The binder covered a patch of helices and loops on MJ0905, an uncharacterized protein from Methanocaldococcus jannaschii. The patch took in a largely hydrophobic stretch near the N-terminus, a polar loop in the middle of the sequence with the residues that follow it, and a later helix bearing a tyrosine among charged side chains.

Target sequence: MSLAFIDPMIIRSLNKSKLRKKILYLLYKMYPHGIYLSEISRRVRSDPSNVLGCLKGMNGRYNGHFSLIELGLVECVERGGVKIYKLTDYGKKIVEVLKDQDSDFIESLRW

Starting antibody Fv: VH: QVQLQESGPGLVKPSETLSLTCTVSGFSISDGHWHWVRQAPGKGLEWLGVIYSDGSTYYNTPFTSRLTISVDTSKNQFSLKLSSVTAADTAVYYCARSLPPFTLHWGQGTLVTVSS VL: EIVLTQSPDFQSVTPKEKVTITCRASQSVFYRLHWYQQKPDQSPKLLIKHAFERDSGIPSRFSGSGSGTDFTLTINSLEAEDAATYYCQQTYSSPWTFGQGTKLEIK

This is the structural model for those sequences.
Amino acid sequence: MSLAFIDPMIIRSLNKSKLRKKILYLLYKMYPHGIYLSEISRRVRSDPSNVLGCLKGMNGRYNGHFSLIELGLVECVERGGVKIYKLTDYGKKIVEVLKDQDSDFIESLRW
Amino acid sequence: QVQLQESGPGLVKPSETLSLTCTVSGFSISDGHWHWVRQAPGKGLEWLGVIYSDGSTYYNTPFTSRLTISVDTSKNQFSLKLSSVTAADTAVYYCARSLPPFTLHWGQGTLVTVSS
Amino acid sequence: EIVLTQSPDFQSVTPKEKVTITCRASQSVFYRLHWYQQKPDQSPKLLIKHAFERDSGIPSRFSGSGSGTDFTLTINSLEAEDAATYYCQQTYSSPWTFGQGTKLEIK
């Protein structure tokens, strides 16, 4: 799959938010496992409210800015009342294409 | 889990307004995107429109002058009004929820017949 | 508006055989194409999302492939309960549109 076939909504949404992109690549590194909101927040060094906005956001809009869950890249799984966030199979496929373009960014991330 | 149930009159006279309500159980209507889709007897599926959680609406082109979709958050319901109906509007009407990744979860459907 | 054209319109098939249904979009929908199953007198049920991702609880004999304009739903080793009408749907662009449907009957 080439970049020409990536949904423009994904490209636009990721380019809008470095935090959204950070979270996406963190979850790619943890795939197939999910991680809790507080752990995501700690690893990306951002407030839980900002992280939650990137994960769940505002519901899909015509402005072309979607959260990771709204894009279908991330899913929330509940186990015993605890929410775990993980990359979907679609998200993994998309990241596999995008990561070659973002190699410097990915290498610069502090986990 | 989440259940969607259509309700309203099964028979509507030509030139009148078709009015349906979808009652949502097990999920807050404020957090979802709500669709109407119809299927004429023996025919395929036709998307009518959506109301998003922020109240914005989008209607399929043939329906832009006749269709209204609205939400009543206090009753956890959304509705469809289709004005000036004809026999061509006879169909099973489905309400549906979409959540990421933009797929539909469907109600049971209700047949509406437009007839004198 | 994006037109989705399915092939075939109708197919009579033998149990345990492999069935392939195609969906062609009039322009690229990237991966925003989904497959639904509708049995007689029932509402549609989601099978495949994003061209290839099976929905929860969907048997592994169902698989999807494709991207852009050309998509395929495959039923490997068809079962009697798979007699239904199958629809593709695009959610790339408003208005959302469906293919015309493919009716499968079991011999």

HC and LC mark residues of the binder's heavy and light chains, numbered sequentially along each chain rather than by an antibody scheme. All structures and binding outcomes here were predicted by computation, and none was measured.

In the starting model, the light chain met the N-terminal stretch (target F5 to P8) and the later helix (target D89, Y90 and K93), with a salt bridge from LC R32 to target D7. CDR-H1 and CDR-H2 faced the target's polar loop, N59 to Y62, while CDR-H3 lay against target F66, I69 and E70. Each variant was built on and compared with the template, the best design up to that point.

## Variant 1

HC F102->Y was expected to give a weaker binder and was dropped. The phenylalanine had rested against target F66, whereas the tyrosine variant could not be placed reliably. The added hydroxyl may have been costly to bury in a hydrophobic contact.

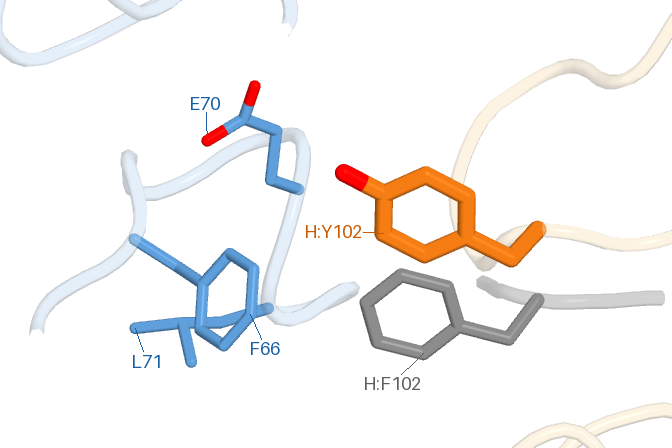
HC F102->Y, with the old side chain in gray, the new one in orange and target F66, E70 and L71 in blue. Here and below, any dashes link polar atoms that lie close in one sampled model; the description keeps to bonds found in a majority of the models.

## Variant 2

With HC H33->Q/HC S56->M, a far weaker binder was expected. The histidine had touched target N59 and hydrogen-bonded to the backbone of target G60, while the serine had no stable partner. No dependable binding mode emerged, and either mutation could have been responsible.

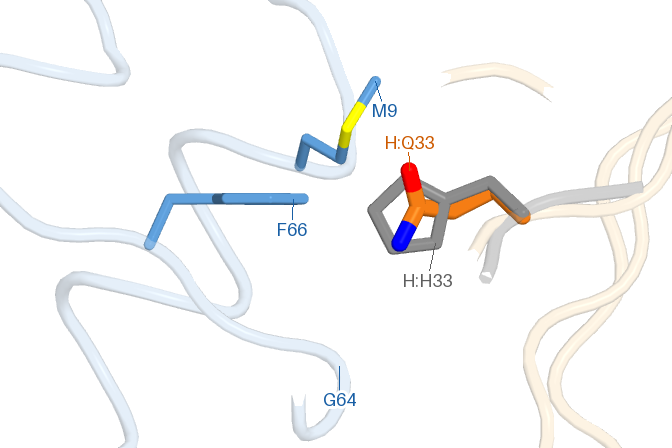
HC H33->Q near target M9, G64 and F66, with the old binder superimposed on the new pose.

## Variant 3

LC F30->Y/LC D55->A was expected to be a stronger binder and became the template. The tyrosine covered target F5, I6, D7 and P8 just as the phenylalanine had, and LC position 55 made no lasting contact in either form. Elsewhere, HC Y52 exchanged target Y62 for R61. These contacts did not explain the gain or show which mutation supplied it.

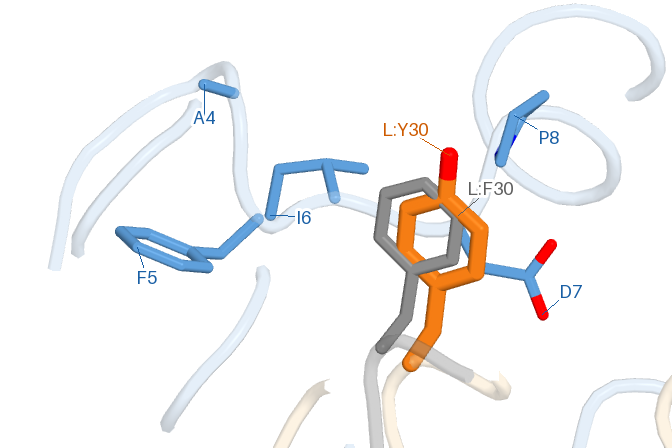
LC F30->Y beside target A4 through P8.

## Variant 4

A much weaker binder was predicted for LC Y30->N. The ring that had spanned target F5 to P8 was gone, and the complex became uncertain. A short polar amide probably could not replace a broad aromatic face on this mostly hydrophobic stretch.

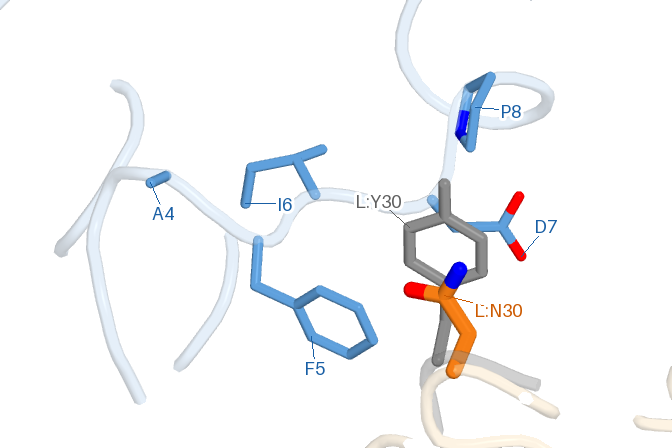
LC Y30->N with target F5, I6, D7 and P8.

## Variant 5

The pair HC H33->Q/LC Y31->L was expected to bind far more weakly. In the template, HC H33 touched target N59, and LC Y31 lay against target M1, Y90 and K93. The new contacts could not be assigned with confidence. Glutamine at HC position 33 had now appeared in two large losses, though never alone.

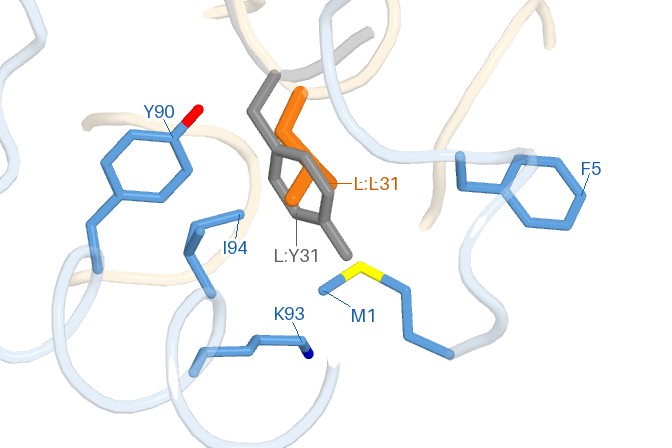
LC Y31->L among target M1, F5, Y90, K93 and I94.

## Variant 6

HC P101->T/LC F52->Y lowered the expected binding strength sharply. The proline had met target G72, and the phenylalanine had covered target D89, Y90 and K93. The variant had no trustworthy placement. A looser CDR-H3 or a poorly accommodated hydroxyl could account for this, but the two were not separated.

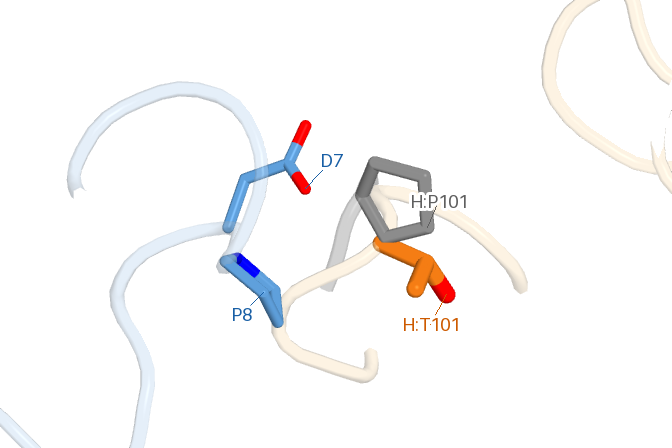
HC P101->T near target D7 and P8, with the old binder overlaid on the new pose.

## Variant 7

On its own, HC S56->W was expected to make a far weaker binder. The serine had no consistent target contact to lose, yet with tryptophan the binding mode was unresolved. The bulky indole may have disturbed CDR-H2 or its approach to the target's polar loop, which would also fit the loss in variant 2, where methionine sat here.

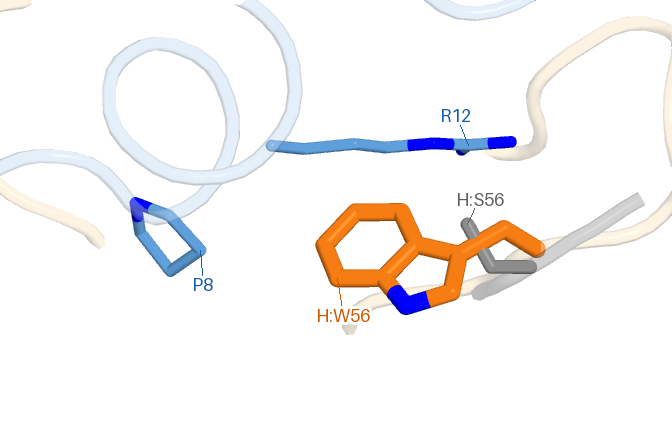
HC S56->W near target P8 and R12, with the old binder superimposed on the new pose.

## Variant 8

For LC Y30->L/LC F52->E, the expectation was a much weaker binder. One ring was removed from target F5 to P8 and another from target D89, Y90 and K93, leaving no convincing model of the complex. Lost aromatic surface was a plausible cause, as was a new negative charge near target D89.

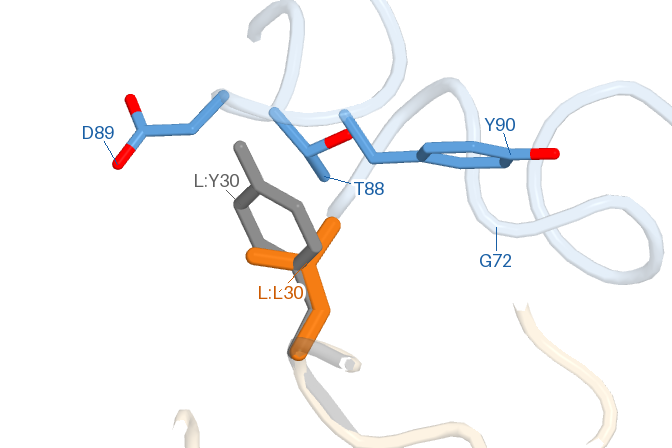
LC Y30->L near target G72, T88, D89 and Y90, with the old binder overlaid on the new pose.

## Variant 9

HC D31->E/HC D54->G was expected to bind about as well as the template and was not carried forward. HC D31 had only grazed target N59, and the glutamate found no regular partner. HC D54, salt-bridged to target R61 at the start, had no persistent contact in this template, and the glycine just brushed target G60 and R61.

HC Y52 moved from target R61 to Y62, joined there by HC Y58, and HC S53 gained a hydrogen bond to the target G60 backbone. CDR-H3 lost its contacts with target I69 and M9, so gains and losses may have cancelled.

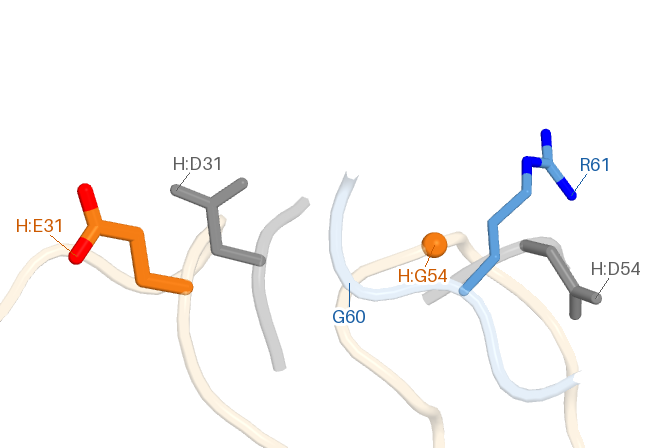
HC D31->E/HC D54->G with target G60 and R61.

## Variant 10

Predicted binding fell steeply with LC Y30->M/LC H50->Y. The original residues had contacted target F5 to P8 and target Y90, respectively, and neither replacement could be located reliably on the target. This pair alone could not show which change mattered.

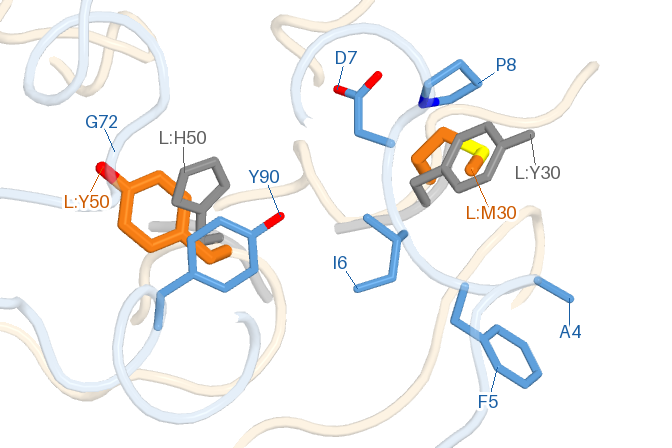
LC Y30->M/LC H50->Y with target A4 through P8, G72 and Y90.

## Variant 11

LC H50->Y alone was also expected to be a far weaker binder. The histidine's contact with target Y90 gave way to an ill-defined complex, perhaps because the larger rigid ring did not fit there. This mutation was enough to cause a loss like that of variant 10, so the effect of methionine at LC position 30 remained unknown.

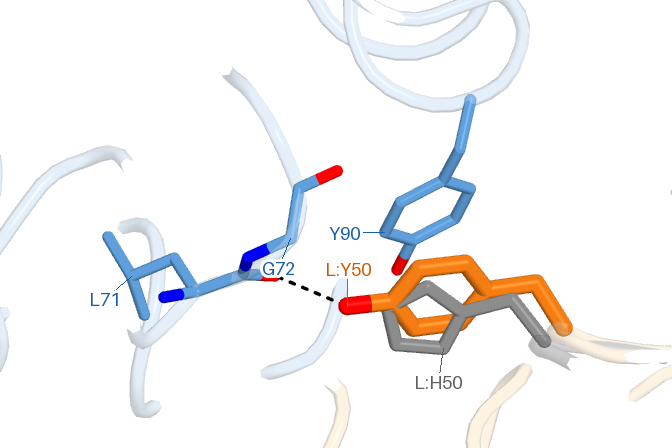
LC H50->Y beside target L71, G72 and Y90.

## Variant 12

LC P95->I yielded a design expected to be a stronger binder, which became the template. Neither proline nor isoleucine at this CDR-L3 position engaged the target consistently, so the contacts offered no explanation. An indirect effect on loop shape or chain pairing was possible.

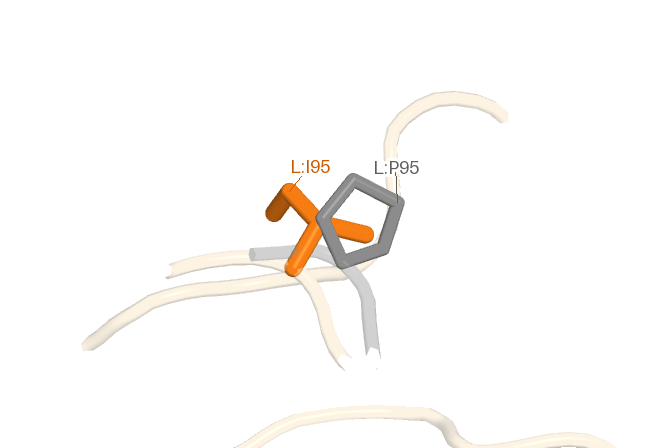
LC P95->I, with no target residue near enough to be drawn.

## Variant 13

A weaker binder was expected from HC S98->A/HC T103->S. Neither position held a target contact before or after, but the binder shifted. HC D31, H33 and S53 gained contacts on the target's polar loop, while HC P100, P101 and F102 lost target I69, G72 and M9, respectively. One or both of the replaced residues may have helped position the tip of CDR-H3.

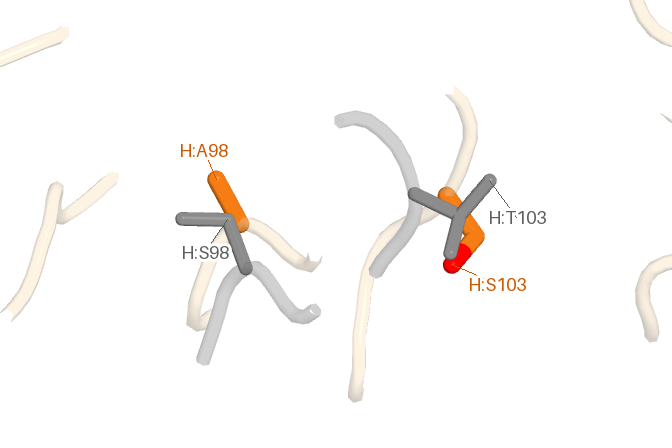
HC S98->A/HC T103->S, with no target residue within drawing range.

## Variant 14

HC H33->T left the expected binding essentially unchanged, and the template was kept. The histidine had leaned on target G60, and the threonine hydrogen-bonded to that residue's backbone instead. HC Y52 also picked up target Y62, and LC Y31 reached target M1. The histidine ring therefore seemed dispensable.

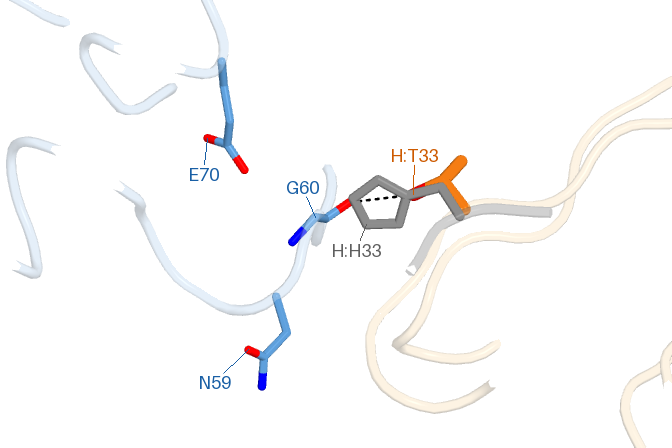
HC H33->T near target N59, G60 and E70.

## Variant 15

LC Y31->M/LC H50->M was expected to be neither a stronger nor a weaker binder and was set aside. Both methionines kept contact with target Y90. LC position 31 traded target K93 for M1, and LC position 50 lost target G72. LC Y92 gained target M9, while HC F102 lost both target M9 and F66. Flexible methionine may have adapted to the space beside target Y90 in a way that tyrosine at LC position 50 could not.

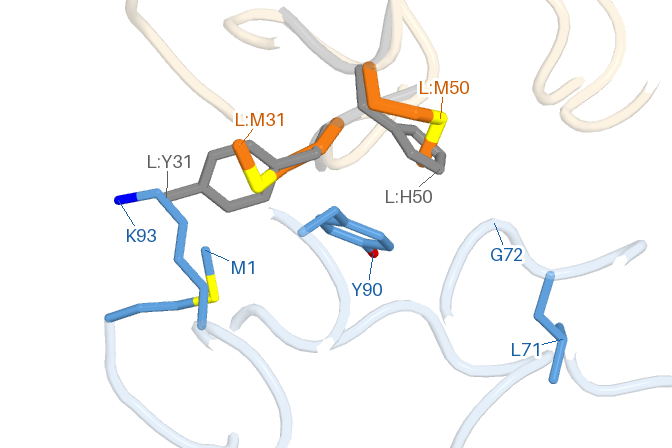
LC Y31->M/LC H50->M with target M1, L71, G72, Y90 and K93.

## Variant 16

With HC H33->S/LC Y30->F, a slightly stronger binder was expected, and both mutations were kept. The serine gave up the histidine's contact with target G60, while the restored phenylalanine covered target F5 to P8 as the tyrosine had. The contacts did not account for the small gain, and neither mutation could be credited alone.

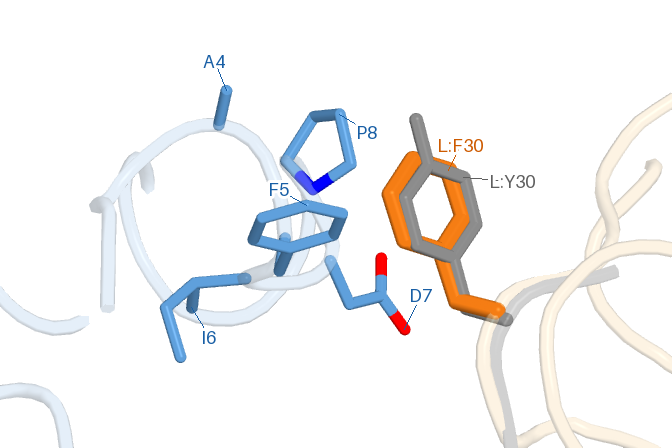
LC Y30->F against target A4 through P8.

## The resulting design

Variant 16 was the best design overall: VH: QVQLQESGPGLVKPSETLSLTCTVSGFSISDGSWHWVRQAPGKGLEWLGVIYSDGSTYYNTPFTSRLTISVDTSKNQFSLKLSSVTAADTAVYYCARSLPPFTLHWGQGTLVTVSS VL: EIVLTQSPDFQSVTPKEKVTITCRASQSVFYRLHWYQQKPDQSPKLLIKHAFERASGIPSRFSGSGSGTDFTLTINSLEAEDAATYYCQQTYSSIWTFGQGTKLEIK

It differed from the start by HC H33->S/LC D55->A/LC P95->I and was expected to be a far stronger binder, although confidence in its modelled interface was only moderate. None of the three new side chains made a sustained target contact, which suggested that the improvement was indirect.

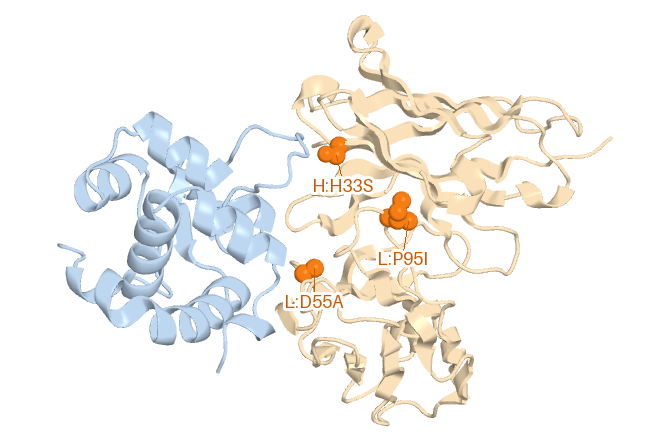
The whole final complex, with the target in pale blue, the binder in pale orange and the side chains that differ from the start as orange spheres.

## What the predictions favored

On the target's N-terminal stretch, the predictions favored an aromatic ring, F or Y, at LC position 30. Beside it, the positive LC R32 paired with target D7 and hydrogen-bonded to the target L71 backbone, though it was never varied. LC Y31, H50, F52 and E53 surrounded target Y90, and methionines were tolerated together at LC positions 31 and 50.

In the heavy chain, the hydrophobic tip of HC P100, P101 and F102 covered target M9, F66, I69, E70 and G72. HC S53, D54 and Y58 met the target's polar loop through backbone hydrogen bonds and side-chain contacts. This edge was more forgiving, with room for a small polar residue at HC position 33 or glycine at HC position 54. Away from direct contact, isoleucine was preferred to proline at LC position 95.

The clearest things to avoid were asparagine at LC position 30, tyrosine at LC position 50 or HC position 102, and tryptophan at HC position 56. With less certainty, since they were tested only in pairs, the predictions also argued against glutamine at HC position 33, leucine at LC position 30 or 31, and changes to LC F52 or to HC S98, P101 and T103.